# Reading a minibinder interface on an Evtepia spore cortex-lytic protein

A tryptophan, with its broad aromatic ring, lies among the strands that form the binding site on this target, the spore cortex-lytic protein from Evtepia. The sequence shown may be a single domain of that protein.

Target sequence: MPYSGTLMTRVFTSRSQLPVEDAAVSILQHEPGGRQRLINIQTSDRSGNTVPTIIETPDAQNSQSPGQETPFSLCDIWVECPGYQLLLIQNVQIFPGIASIQDLPLIPLAETGGRPASKVDISPQDL

Starting minibinder, 67 residues: NNGLENLQGNLELAKRMFRVFKEFADSPIQKVLYIEDIDEILSQPLSEEIRKFLEEAKKELEEELAQ

Every gain, loss and neutral effect described here, like every structure, is a computational estimate rather than a measurement. Each mutant carries one binder substitution and is compared with the template, meaning the best design so far. The starting minibinder is the first template.

## 1. F24P

Problem: Up, down, or flat: predicted binding after F24P in the binder's first helix?

Solution: Down, by a large margin. In the template, binder F24 rests against target W78 and L88, whereas the mutant cannot be placed reliably on the target. Proline removes the aromatic ring and also lacks the backbone NH that helical hydrogen bonding needs, so either lost packing or a disturbed helix could be responsible. F24 stays.

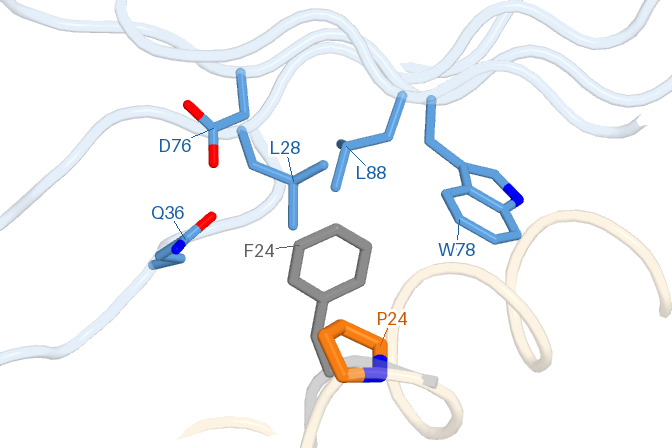
F24P laid onto the template's pose near target W78 and L88, with the old side chain gray, the new one orange and target residues blue. In every panel, a dashed line is a polar contact in that particular model; only those that persist from model to model count as bonds in the text.

## 2. L13Y

Problem: Is L13Y, in the first helix, harmful or helpful to predicted binding?

Solution: Harmful, apparently. Binder L13 touches target I41. Tyrosine keeps that contact, reaches target T43 and hydrogen-bonds to it. Other contacts appear too, including a salt bridge from binder D26 to target K119. These gains do not explain the decline, and they show that a busier interface need not rank higher. L13 stays.

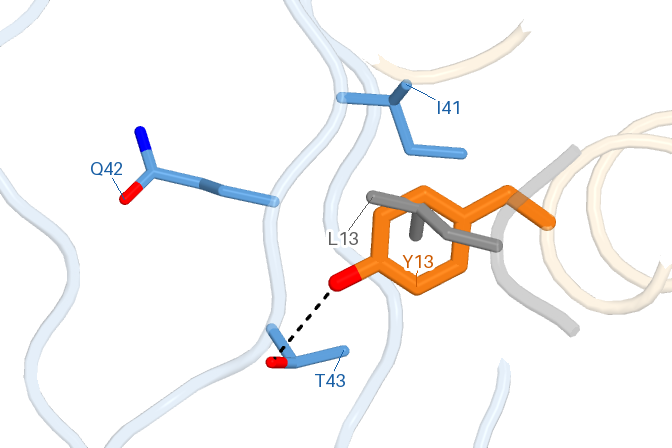
L13Y beside target I41, Q42 and T43.

## 3. E23R

Problem: Answer with up, down, or flat: how does E23R, in the first helix, affect modelled binding?

Solution: Flat. Binder E23 has no steady partner on the target, while arginine leans against target L86. Binder V20 gains contact with target E80, but binder N6 loses its hydrogen bond to target N40, and binder M17 leaves target L38. The gains and losses may roughly cancel. The template is unchanged.

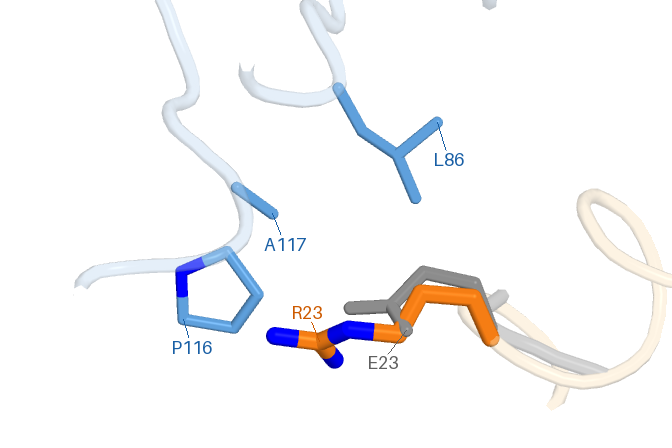
E23R near target L86, P116 and A117, with the old binder laid onto the new pose.

## 4. E23M

Problem: Briefly: E23M at that same position, and predicted binding?

Solution: Improves it. Methionine reaches both L86 and P116 of the target. Binder V20 and F24 also settle against target L86, and V20 meets target E80, although the bond from binder N6 to target N40 and the contact of binder R16 with target A24 lapse. A flexible, nonpolar side chain probably suits this leucine and proline surface better than charged glutamate or arginine. E23M joins the template.

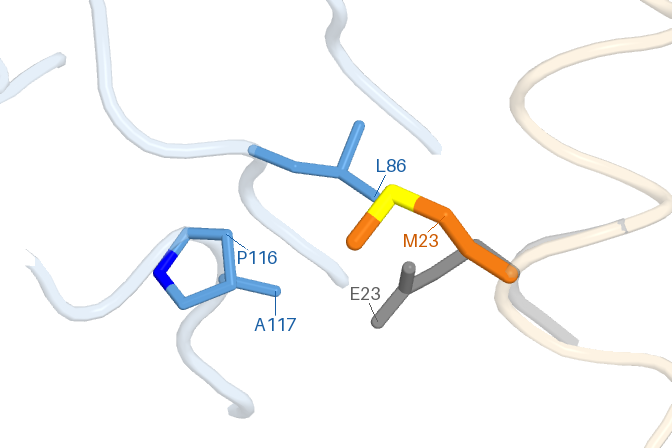
E23M near target L86, P116 and A117, with the old binder laid onto the new pose.

## 5. R16E

Problem: Up, down, or flat: computed binding after R16E in the first helix?

Solution: Down, steeply. Binder R16 forms salt bridges with target D22 and E80 and hydrogen-bonds to the backbone of both. With glutamate, no dependable bound arrangement emerges. Reversing the charge likely turns attraction to this acidic patch into repulsion, while also removing the side chain's hydrogen-bond donors. R16 stays.

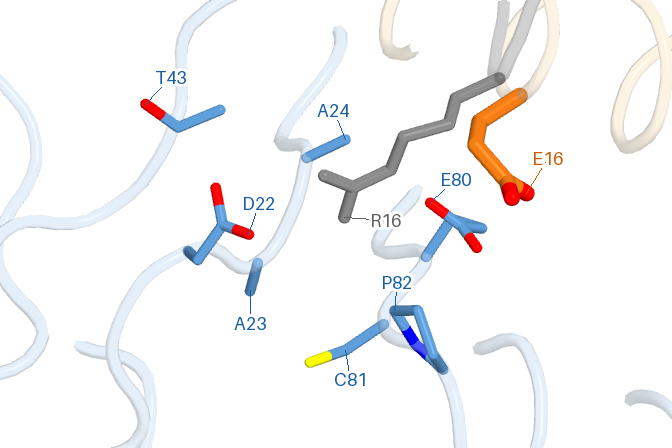
R16E laid onto the template's pose near target D22, A24 and E80.

## 6. E36I

Problem: Is E36I, in the second helix, predicted to be harmful or helpful?

Solution: Harmful, apparently. Binder E36 makes a salt bridge with target R35. Isoleucine still touches that arginine but cannot pair with its charge, and binder V20 loses contact with target L86. Nonpolar contact seems a poor exchange for the ion pair here. E36 stays.

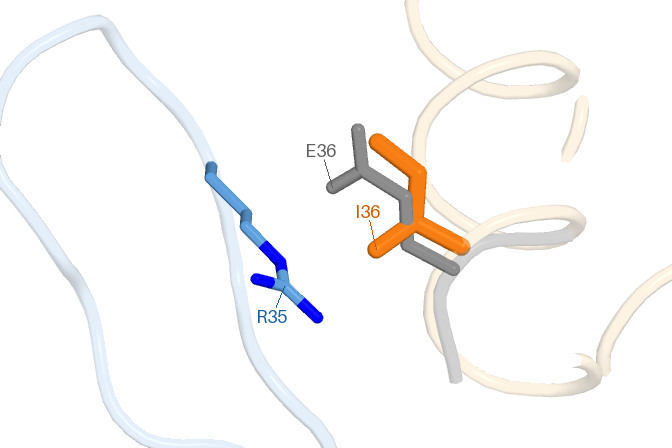
E36I beside target R35.

## 7. L4S

Problem: Answer with up, down, or flat: how does L4S, in the binder's N-terminal loop, affect predicted binding?

Solution: Down, and far down. Binder L4 nestles against target L38, while small, polar serine finds no lasting partner. Despite some new contacts elsewhere, binder L7, V20 and Y34 lose their hold on target I41, L86 and W78, respectively. The leucine may be a hydrophobic anchor for the loop, and it is retained.

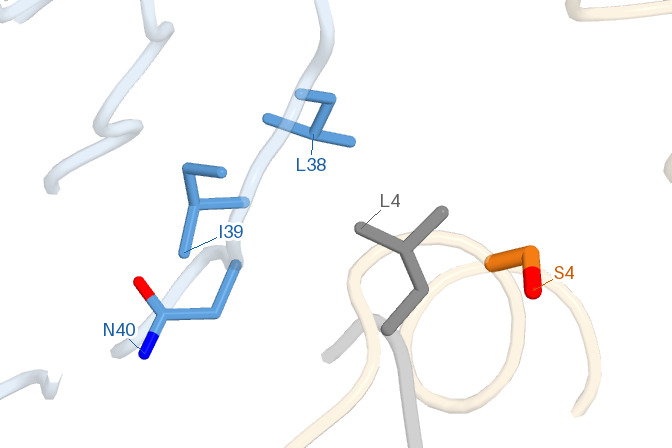
L4S beside target L38, I39 and N40.

## 8. R16K

Problem: Briefly: R16K in the first helix, and modelled binding?

Solution: Impairs it severely. Lysine keeps the positive charge, yet it touches only target A24, giving up the salt bridges and backbone hydrogen bonds to target D22 and E80. Binder L7 and M17 also part from target I41. Charge alone is evidently insufficient: the patch probably needs arginine's reach and its flat guanidinium group, which donates hydrogen bonds in several directions. R16 stays.

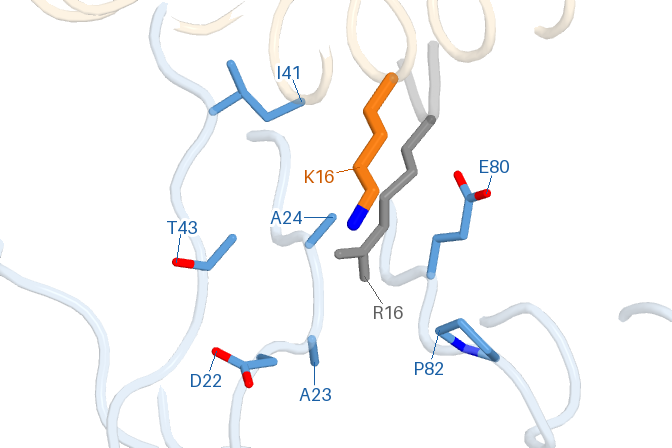
R16K among target D22, A24, I41 and E80.

## 9. L4I

Problem: Up, down, or flat: expected binding after L4I in the N-terminal loop?

Solution: Down. Isoleucine matches leucine in size and is similarly hydrophobic, but it does not maintain the contact with target L38. Binder V20 also loses target L86, and binder F21 loses target W78. Isoleucine branches closer to the backbone, so shape appears to matter as well as hydrophobicity. L4 stays.

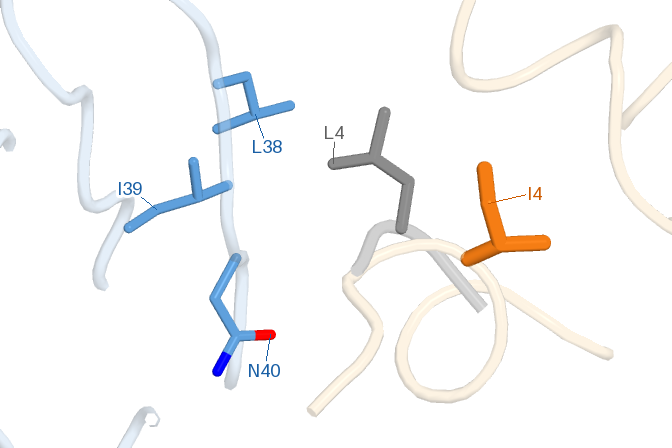
L4I beside target L38, I39 and N40.

## 10. L4H

Problem: Is L4H, at the same loop position, harmful or helpful to computed binding?

Solution: Very harmful, apparently. Histidine only grazes target L38, where leucine makes steady contact, and binder M23 slips away from target P116. A flat, polar ring seems unable to stand in for leucine's branched tip. Both polar replacements fare worse than isoleucine, consistent with a nonpolar site that is also selective about shape. L4 stays.

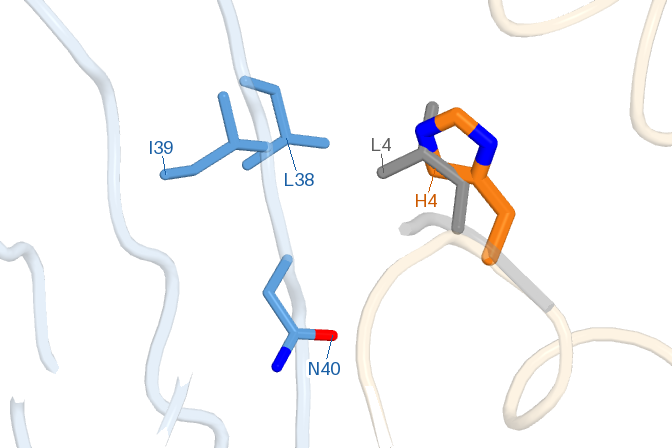
L4H beside target L38, I39 and N40.

## 11. N2T

Problem: Answer with up, down, or flat: how does N2T, in the N-terminal loop, affect predicted binding?

Solution: Flat. Binder N2 lies against target T53, whereas threonine just brushes target I39 and N40. Binder G3 gains a backbone hydrogen bond with target I41 and binder E40 pairs with target R37, but binder M23 loses target P116. The position seems to tolerate either small polar residue. N2T is not carried forward.

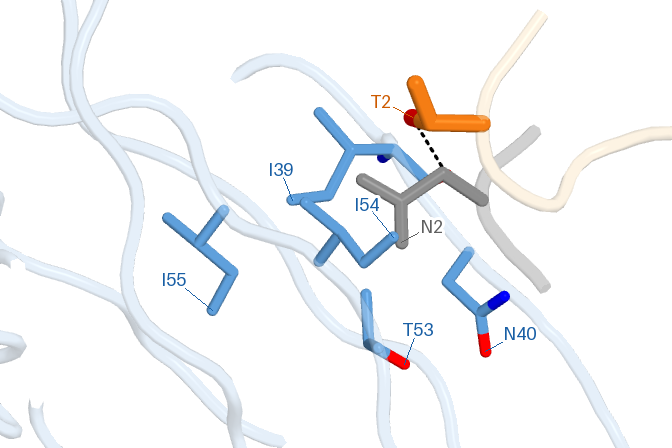
N2T near target I39, N40 and T53.

## 12. M17L

Problem: Briefly: M17L in the first helix, and expected binding?

Solution: Improves it. Binder M17 contacts target L38 and I41. Leucine keeps both and adds target W78, with no contact changes elsewhere. Its branched side chain may fill the space between these hydrophobic residues more snugly, and it has less flexibility to surrender on binding. M17L joins E23M in the template.

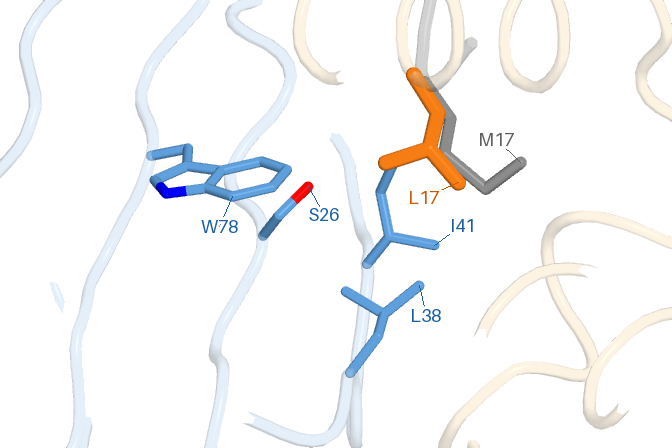
M17L among target S26, L38, I41 and W78.

## 13. F21W

Problem: Up, down, or flat: modelled binding after F21W in the first helix?

Solution: Down. Either ring contacts target W78, but in the mutant binder D37 no longer touches target L38 or hydrogen-bonds to its backbone. The bulkier indole may crowd this region and nudge the second helix away, while winning no new partner itself. F21 stays.

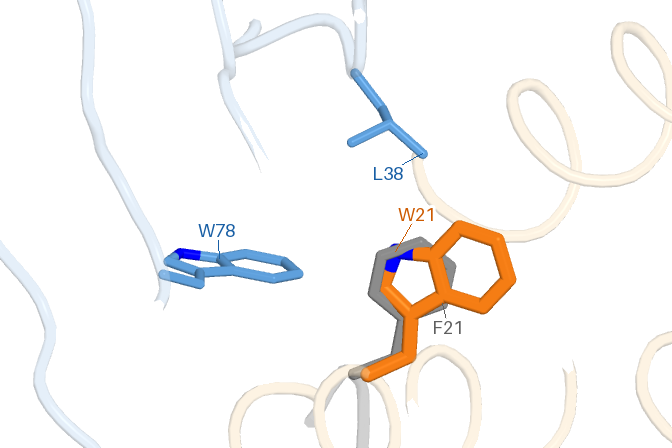
F21W beside target L38 and W78.

## 14. N1I

Problem: Is N1I, at the binder's N-terminus, harmful or helpful to predicted binding?

Solution: Harmful, apparently. Binder N1 sits against target Q42. In the mutant the pose shifts: isoleucine lodges among target L28, Q36, L38 and W78, and binder N2 moves alongside target R35 to R37. Binder L4 loses target L38, and binder N6 and L7 lose target I41. The hydrophobic tip may draw the loop into a competing arrangement that costs more than it gains. N1 stays.

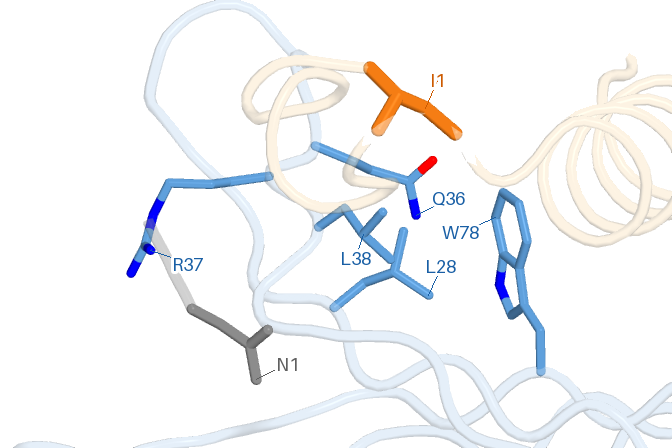
N1I near target L28, Q36, L38 and W78, with the old binder laid onto the new pose.

## 15. L33V

Problem: Answer with up, down, or flat: how does L33V, in the second helix, affect computed binding?

Solution: Down. Valine touches target R35, as leucine does, but binder D37 stops resting against target L38. Valine is shorter and less favorable in a helix, so it may cover the arginine less fully or support the second helix less well. The template is unchanged.

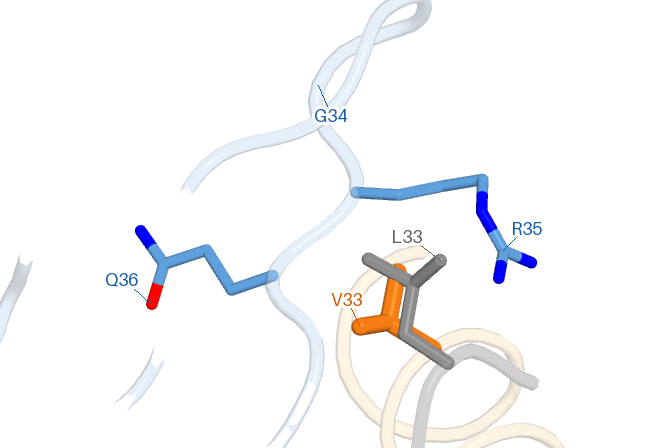
L33V beside target G34, R35 and Q36.

## 16. L33F

Problem: Briefly: L33F at that same position, and predicted binding?

Solution: Improves it greatly. Phenylalanine keeps the contact with target R35 and extends to target G34, while binder E40 gains a salt bridge with target R37. Glycine leaves its backbone exposed, and a flat ring can lie across such a surface and along an arginine side chain. Broader coverage would explain the order of valine, leucine and phenylalanine here. L33F joins the template.

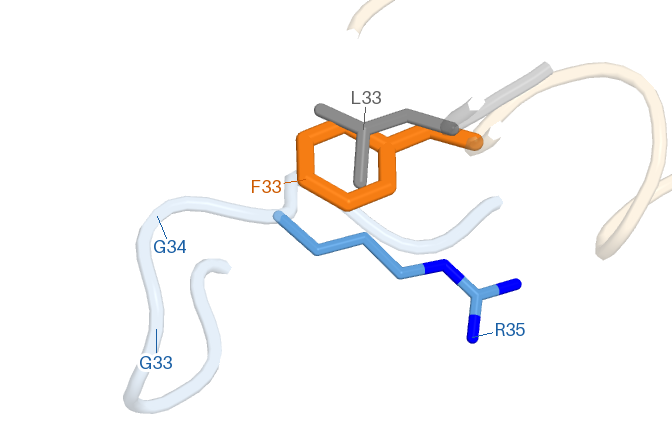
L33F beside target G33, G34 and R35.

## 17. D37Q

Problem: Up, down, or flat: predicted binding after D37Q in the second helix?

Solution: Down. Binder D37 forms a salt bridge with target R35, touches target L38 and hydrogen-bonds to its backbone. Glutamine preserves the L38 interactions and reaches target R37, but the salt bridge disappears. In the loop, binder G3 gains a backbone bond to target I39 as binder L4 loses target N40. The missing negative charge is the likeliest cause, echoing E36I. D37 stays.

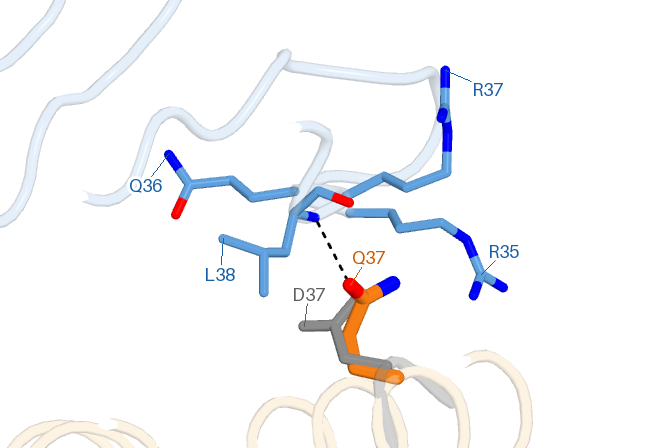
D37Q beside target R35, R37 and L38.

## The resulting design

The best design of the series carries E23M, M17L and L33F. It ranks far above the starting minibinder in predicted binding, and its interface is modelled with confidence.

Final sequence: NNGLENLQGNLELAKRLFRVFKMFADSPIQKVFYIEDIDEILSQPLSEEIRKFLEEAKKELEEELAQ

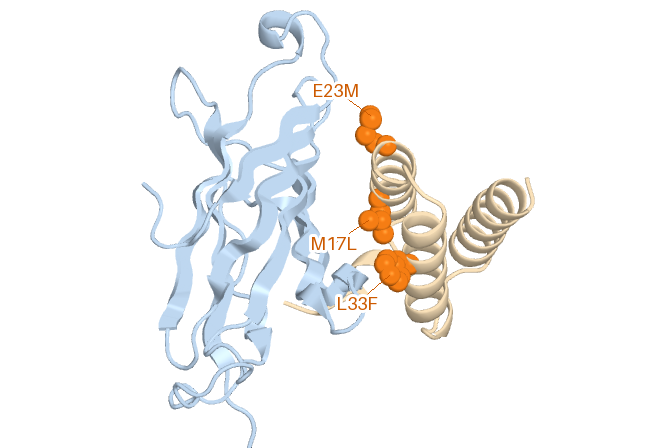
The whole final complex, with the target pale blue, the binder pale orange and the side chains that differ from the start as orange spheres.

## What this target wants from a binder

The predictions favor a first helix that lays a hydrophobic face across the target's strands. Binder L17 spans target L38, I41 and W78, binder V20, F21 and F24 gather around that tryptophan, and nonpolar binder M23 covers target L86 and P116. Beside this face, binder position 16 needs arginine to engage the side chains and backbone of target D22 and E80.

On the second helix, they favor an aromatic ring at binder position 33, against target G34 and R35, and acidic residues at 36 and 37 to pair with that arginine. Binder E40 adds a bridge to target R37. In the loop, binder position 4 does best with leucine against target L38, while binder G3, N6 and L7 hold target I41.

The predictions argue against proline at binder position 24, lysine or glutamate at 16, and polar residues at 4. Smaller penalties attend isoleucine at 1 or 4, tyrosine at 13, tryptophan at 21, valine at 33, and the neutral replacements tried at 36 and 37. Neither chemical similarity nor added contact guarantees a better prediction: the favored substitutions extend nonpolar contact while leaving the main anchors in place.